The target is a bacterial DUF4920 domain-containing protein.

Target sequence: MTSRNIAFMTGVLFFMLSGPVASQDWVDIKNPKELRALYSNKTFRSTYLGVPVVEHFRADGKGILISAELRTPCTWEVKGNDQVCVSDEKGTDCYKFQRNKKNREEYVRLRQGRPFMTILKVEDGVPEF

Starting antibody Fv, numbered sequentially along each chain: VH: EVQLVQSGAEVKKPGSSVKVSCKASGGTFRDQGFSWVRQAPGQGLEWMGGIAPLFGAANYAQKFQGRVTITADESTSTAYMELSSLRSEDTAVYYCARIDEDQEGFSSWGQGTLVTVSS VL: NFMLTQPHSVSESPGKTVTISCTRSSGSITSSSIYWYQQRPGSAPTTVIYRNSNRPSGVPDRFSGSIDSSSNSASLTISGLKTEDEADYYCQSLDSSTSAWVFGGGTKLTVL

Co-folded model of the target and the binder:
Amino acid sequence: MTSRNIAFMTGVLFFMLSGPVASQDWVDIKNPKELRALYSNKTFRSTYLGVPVVEHFRADGKGILISAELRTPCTWEVKGNDQVCVSDEKGTDCYKFQRNKKNREEYVRLRQGRPFMTILKVEDGVPEF
Amino acid sequence: EVQLVQSGAEVKKPGSSVKVSCKASGGTFRDQGFSWVRQAPGQGLEWMGGIAPLFGAANYAQKFQGRVTITADESTSTAYMELSSLRSEDTAVYYCARIDEDQEGFSSWGQGTLVTVSS
Amino acid sequence: NFMLTQPHSVSESPGKTVTISCTRSSGSITSSSIYWYQQRPGSAPTTVIYRNSNRPSGVPDRFSGSIDSSSNSASLTISGLKTEDEADYYCQSLDSSTSAWVFGGGTKLTVL
Repeated sequence: MTSRNIAFMTGVLFFMLSGPVASQDWVDIKNPKELRALYSNKTFRSTYLGVPVVEHFRADGKGILISAELRTPCTWEVKGNDQVCVSDEKGTDCYKFQRNKKNREEYVRLRQGRPFMTILKVEDGVPEF
Repeated sequence: EVQLVQSGAEVKKPGSSVKVSCKASGGTFRDQGFSWVRQAPGQGLEWMGGIAPLFGAANYAQKFQGRVTITADESTSTAYMELSSLRSEDTAVYYCARIDEDQEGFSSWGQGTLVTVSS
Repeated sequence: NFMLTQPHSVSESPGKTVTISCTRSSGSITSSSIYWYQQRPGSAPTTVIYRNSNRPSGVPDRFSGSIDSSSNSASLTISGLKTEDEADYYCQSLDSSTSAWVFGGGTKLTVL
């Protein structure tokens, strides 16, 4: 996923009505080992603007974004203690994460503090269609 | 305020095609998604498909796969839905709806376009 | 792949409260957000609730949405019922496995 394809989507108003739920059940992920486990050999099924987006991240730091016929190769890397940065030929974008304490399969991906490309499901391995 | 204005009503014969337009004003067209929903007389709402112009990607309900084509033209801020091989059961009001990042659902709706399929 | 089931009709007197249910047939109601639309006869739908419980600007606070995980359902509640609330109401959610939008069958609200 590249920032240029998504930079147009960083609406300042994204958080006016919805920020991370003020539920006691959400915690920041600030452990680089946990972030690598979230990405390594994982598939994210997401939606963006009503369209499915599938992202697969390999353990070796390579990945691919898939939407309809679009295929965008990328790389990913854990940065510091609390970010995963994804890069393609047009740039790099970095995300922080929160997880739901009561349902460990639920995550919020944050771009500059705002939820971004809502993750509907995280699966092991390569995507099946 | 984002407004969606659709093309006018159409009368079509079975076996032909129809293309409905949806012109968006307000906001940045490329930053929005557009979906198409139809409503047969006296019936409920049925999702047909949608497009995200940023990705150039369309998604279709399985029922319409192969018969519907959804496109977007950023230069005119217009989304299109084309339905082919029309049958009498396709008589309906066709709505476009806008998806934005904030609501993630259908935040604005066009006025609807009646398509009547009759011999 | 799931359906959203709504009652076909509900009725209630002005000033009273009505609740319209939306029950998901398979998978959890909490898997995706629930949306509610109002449609008056001859008009396009308008959004009254998004992301389970939020109101767009201009929607009166007598409209509220809620989720009940135990019955696997969502509800639209309209308090202080007014005659202009007479309309069809649709719930909607996203099927995460196909990214297809699913509408409930609709509920006709009659205000006596």

All structures and effects on binding described here are computed predictions, not measurements.

## Design 1

Heavy-chain D31 grazes target L49, while heavy-chain A52 and N59 rest against target V51 and P52, respectively. Does changing D to G at position 31, A to L at 52 and N to G at 59 improve, impair or maintain binding?

Result: It likely impairs binding greatly, so the starting design remains the reference. No reliable pose emerges. Leucine may crowd target V51 and glycine may give up packing, but their effects cannot be separated.

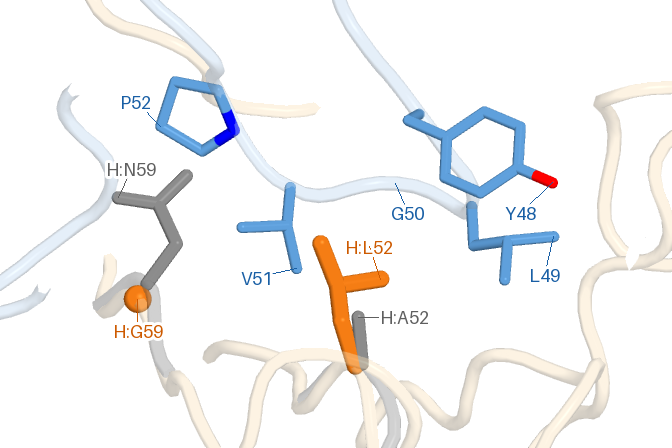
Heavy-chain A to L at 52 and N to G at 59, overlaid on the earlier pose, with old side chains gray, new ones orange and target Y48 through P52 blue. In every panel, a dashed line is a polar contact in that particular model; the description keeps to bonds found in a majority of the models.

## Design 2

Heavy-chain G33 brushes target L49, and heavy-chain E101 packs against and hydrogen-bonds to target Y48. Would you agree that G to A at position 33 with E to Q at 101 makes a better binder?

Result: Agree, it is predicted to bind better and becomes the reference. Both new residues pack against target L49, whose hydrophobic side chain may prefer an added methyl and an uncharged neighbour. The pose shifts, sacrificing some contacts but bringing heavy-chain L54 and F55 onto target F116.

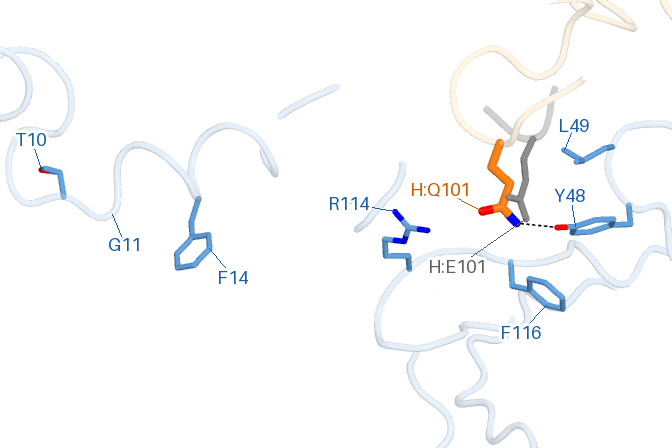
Heavy-chain E to Q at 101, with target Y48, L49 and F116.

## Design 3

Heavy-chain Q32 and D100 skim target L49, and heavy-chain A58 skims target V51 and A68. Are Q to D at position 32, A to T at 58 and D to T at 100 likely to make the binder stickier?

Result: Yes, likely stickier, and all three mutations carry forward. The new residues touch the same neighbours just as lightly, so their contacts do not explain the gain.

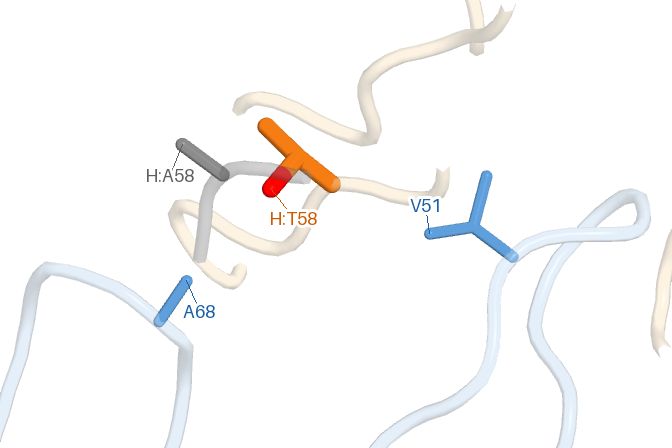
Heavy-chain A to T at 58, with target V51 and A68.

## Design 4

In the heavy chain, D31 makes a backbone hydrogen bond with target Y48, D32 grazes target L49, and L54 lies against target Y48 and F116. If we change D to T at position 31, D to R at 32 and L to Q at 54, do we lose affinity?

Result: Yes, predicted affinity falls sharply, and the reference stands. The first two positions keep their contacts, but heavy-chain Q54 hardly reaches target Y48. In the shifted pose, heavy-chain F55 and Q101 also lose hold of target F116. Polar glutamine may suit this aromatic patch poorly.

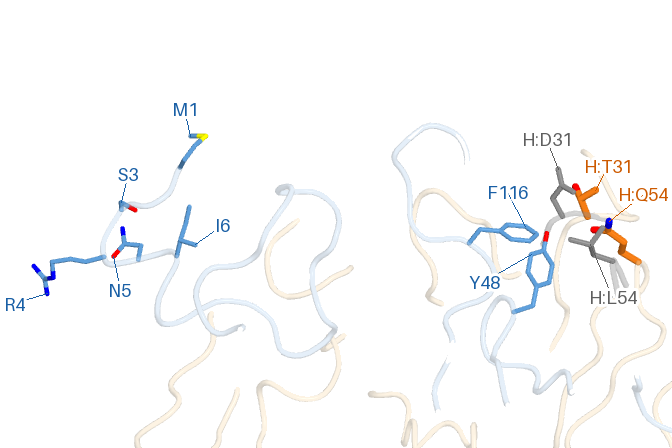
Heavy-chain D to T at 31 and L to Q at 54, with target Y48 and F116.

## Design 5

Light-chain S99 sits against target P52. Does S to P at position 99 improve, impair or maintain binding?

Result: It likely maintains binding, and the reference keeps serine. Although the pose shifts, proline also rests on target P52, suggesting that either compact residue can supply this contact.

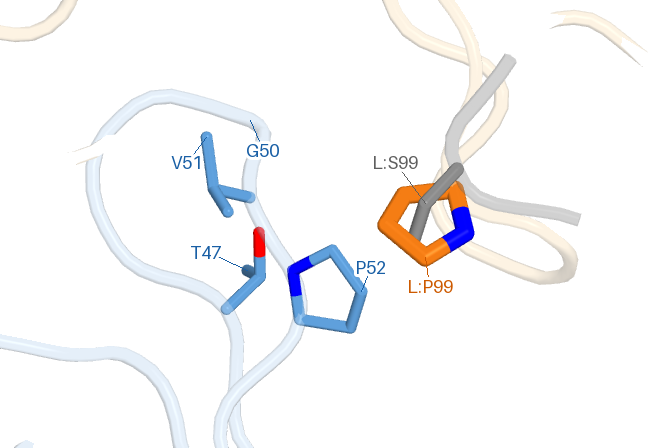
Light-chain S to P at 99, with target T47, G50, V51 and P52.

## Design 6

Heavy-chain A33 and Q101 contact target L49, and the glutamine also hydrogen-bonds to the backbone of target F116. Light-chain R51 has no consistent partner. Would you agree that heavy-chain A to L at position 33 and Q to I at 101, plus light-chain R to Q at 51, make a better binder?

Result: Disagree; it is predicted to bind far worse and is set aside. The binder cannot be placed with confidence. Crowding around target L49 and loss of the glutamine's hydrogen bond are both plausible causes.

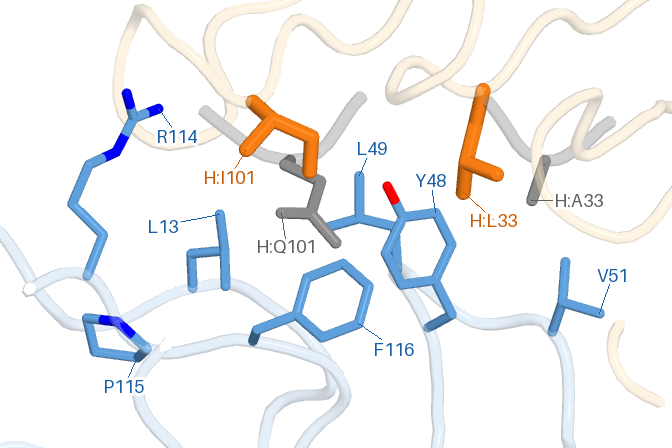
Heavy-chain Q to I at 101 and A to L at 33, with target Y48, L49 and F116.

## Design 7

Heavy-chain L54 leans on target Y48 and F116. Is L to F at position 54 likely to make the binder stickier?

Result: Yes, likely stickier, and this becomes the reference. Phenylalanine packs against target D93, R111 and F116, while heavy-chain T58 gains a backbone hydrogen bond with target S67. Heavy-chain R30 also leaves the like-charged target K90. The broad, flat ring probably helps by covering both an aromatic neighbour and an arginine.

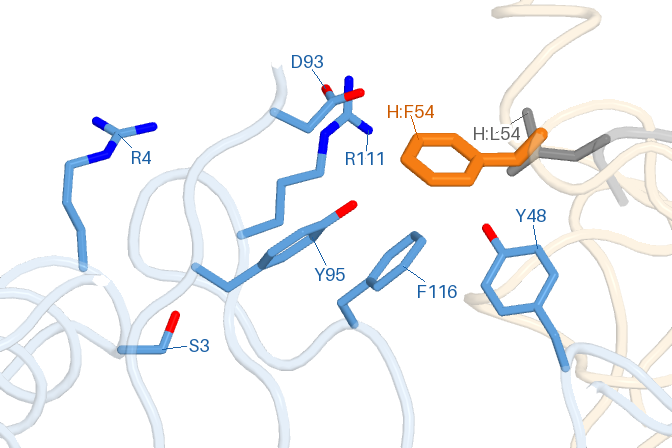
Heavy-chain L to F at 54, with target Y48, D93, R111 and F116.

## Design 8

Heavy-chain F55 nestles among target Y48, V53, L65, F116 and M117. If we change F to R at position 55, do we lose affinity?

Result: Yes, modelled affinity drops steeply, so phenylalanine stays. The pose shifts and arginine forms a salt bridge with target D88, but retains only L65 of the old target partners. One charge pair apparently cannot replace a ring that fills a hydrophobic pocket.

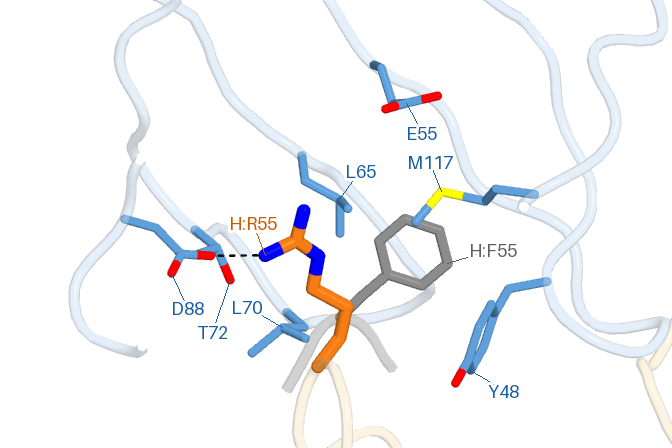
Heavy-chain F to R at 55, with target Y48, L65, D88 and M117.

## Design 9

Heavy-chain R30 forms a salt bridge with target D93, near the like-charged target R111. Heavy-chain I51 brushes target V51, and heavy-chain T58 has its backbone bond with target S67. Does changing R to Y at position 30, I to P at 51 and T to A at 58 improve, impair or maintain binding?

Result: It likely impairs binding severely, and the reference is unchanged. The binder adopts a different pose, with tyrosine against target R114 and the alanine lacking any steady contact. Losing the salt bridge may contribute, as may backbone distortion by proline.

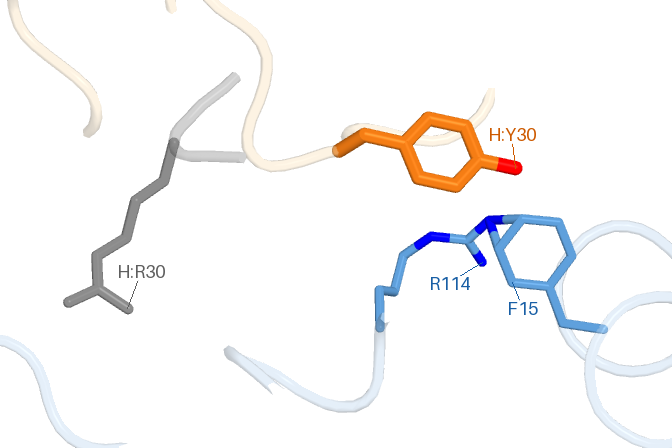
Heavy-chain R to Y at 30, with target F15 and R114 and the old binder overlaid on the new pose.

## Design 10

Heavy-chain G50 grazes target V51, heavy-chain F54 covers target D93, R111 and F116, and light-chain L94 meets target G50. Would you agree that heavy-chain G to D at position 50 and F to P at 54, plus light-chain L to I at 94, make a better binder?

Result: Disagree; expected binding is far worse, and none is kept. There is no dependable pose to inspect, but removing the ring and putting a charge beside target V51 could each be costly.

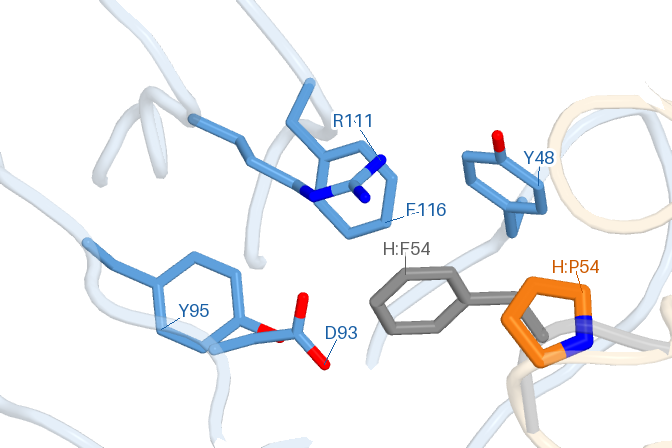
Heavy-chain F to P at 54, overlaid on the earlier pose, with target D93, R111 and F116.

## Design 11

Heavy-chain R30 pairs with target D93, and heavy-chain G56 lightly touches target S67 and L70. Are R to H at position 30 and G to F at 56 likely to make the binder stickier?

Result: No, likely less sticky, so the reference holds. Both new residues pack against target K90, and phenylalanine adds contact with target T72 and a backbone hydrogen bond with target S67. These gains may not repay the loss of the salt bridge or of glycine's backbone freedom.

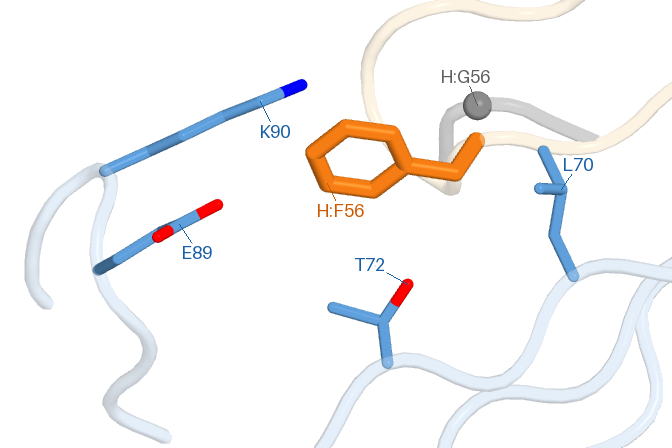
Heavy-chain G to F at 56, with target L70, T72, E89 and K90.

## Design 12

Heavy-chain F54 rests on target D93, R111 and F116, while heavy-chain Q101 touches target L49 and bonds to the F116 backbone. Light-chain W101 skims target G50. If we change heavy-chain F to Q at position 54 and Q to M at 101, plus light-chain W to S at 101, do we lose affinity?

Result: Yes, computed affinity falls a long way, and the design is dropped. The new glutamine hydrogen-bonds to target R111 and still meets F116. Methionine packs against target Y48, L49 and F116 without the backbone bond, and serine has no lasting contact. The lost rings or hydrogen bond may outweigh the new contacts.

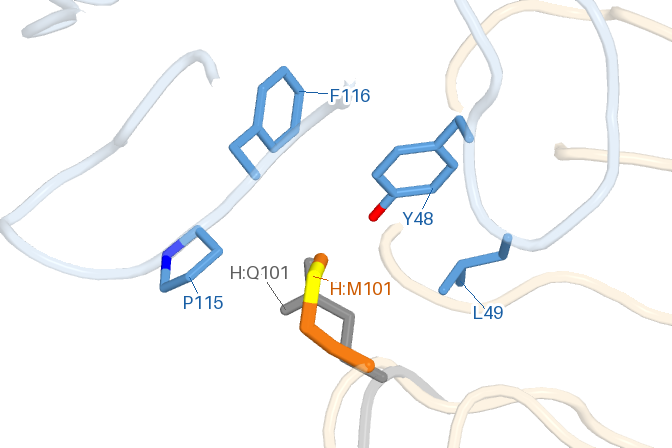
Heavy-chain Q to M at 101, with target Y48, L49, P115 and F116.

## Design 13

Heavy-chain D31 has a backbone bond with target Y48 and a salt bridge with target R111. Heavy-chain D32 grazes target L49, and heavy-chain I99 packs against it. Does changing D to I at positions 31 and 32 and I to Y at 99 improve, impair or maintain binding?

Result: It likely impairs binding greatly, leaving the reference in place. No trustworthy pose appears. Isoleucine cannot form the salt bridge, and tyrosine may be too bulky beside target L49.

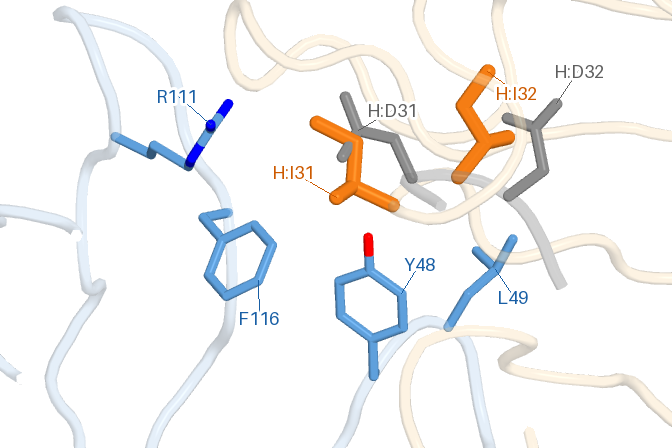
Heavy-chain D to I at 31 and 32, with target Y48, L49, R111 and F116.

## Design 14

Heavy-chain I99 sits against target L49. Would you agree that I to W at position 99 makes a better binder?

Result: Disagree; it is predicted to bind far worse, so isoleucine stays. Tryptophan still reaches target L49, but the pose shifts and light-chain L94 loses target G50. The large ring probably pushes the partners out of alignment.

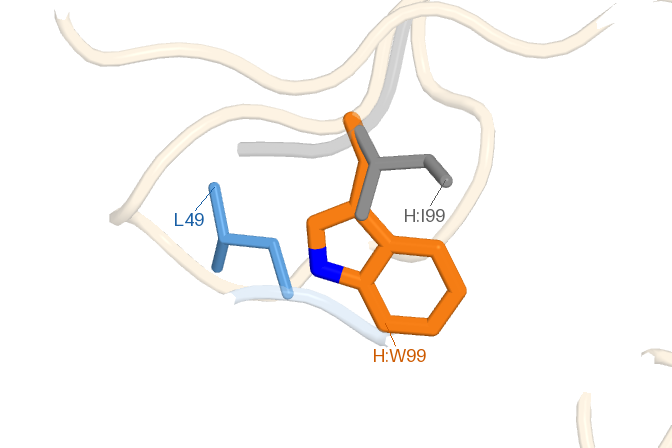
Heavy-chain I to W at 99, with target L49 and the old binder overlaid on the new pose.

## Design 15

Heavy-chain D31 bonds to target Y48 and R111, and heavy-chain F55 lies among target Y48, V53, L65, F116 and M117. Are D to G at position 31 and F to Y at 55 likely to make the binder stickier?

Result: No, likely far less sticky, and neither mutation is kept. Glycine retains the backbone bond but not the salt bridge, and tyrosine loses target F116. The shifted pose also separates heavy-chain R30 and F54 from target D93. The missing charge, the added hydroxyl or both could be responsible.

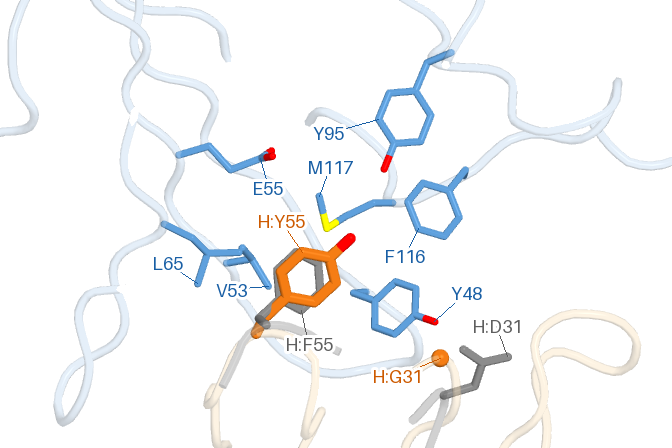
Heavy-chain F to Y at 55 and D to G at 31, with target Y48, V53, L65, F116 and M117.

## What the predictions favor

Design 7, which carries the mutations of designs 2 and 3, is the best overall. It has a confidently modelled interface and is predicted to bind far better than the start.

Final sequence: VH: EVQLVQSGAEVKKPGSSVKVSCKASGGTFRDDAFSWVRQAPGQGLEWMGGIAPFFGATNYAQKFQGRVTITADESTSTAYMELSSLRSEDTAVYYCARITQDQEGFSSWGQGTLVTVSS VL: NFMLTQPHSVSESPGKTVTISCTRSSGSITSSSIYWYQQRPGSAPTTVIYRNSNRPSGVPDRFSGSIDSSSNSASLTISGLKTEDEADYYCQSLDSSTSAWVFGGGTKLTVL

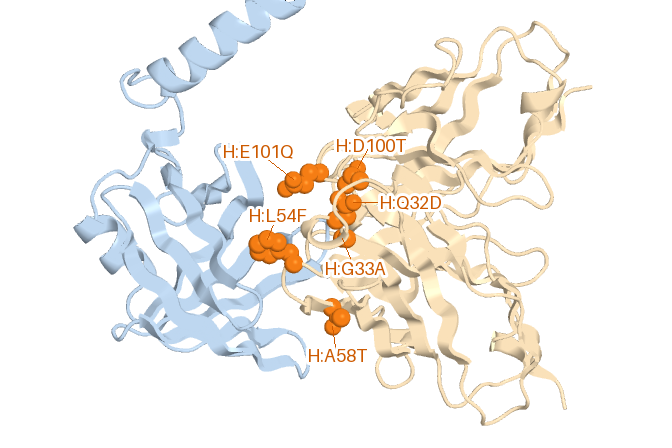
The final complex, with the target pale blue, the binder pale orange and side chains that differ from the start as orange spheres.

The predictions favor a hydrophobic centre built mostly by the heavy chain. Phenylalanine at heavy-chain 55 fills the pocket of target Y48, V53, L65, F116 and M117, and phenylalanine at heavy-chain 54, the only gain traced to a single mutation, covers target D93, R111 and F116. Around target L49 and V51, they favor modestly sized side chains: heavy-chain A33, A52, I99 and Q101, the last also bonding to the target backbone.

At the rim, the favored design pairs heavy-chain R30, D31 and E74 with the opposite charges of target D93, R111 and K90, respectively, though no design tests these pairs alone. Light-chain position 99 accepts serine or proline.

The clearest things to avoid are arginine at heavy-chain 55 and tryptophan at heavy-chain 99. Less directly, the combined mutations argue against enlarging heavy-chain 33 or 52, placing glutamine or proline at heavy-chain 54, and stripping the rim of its charges.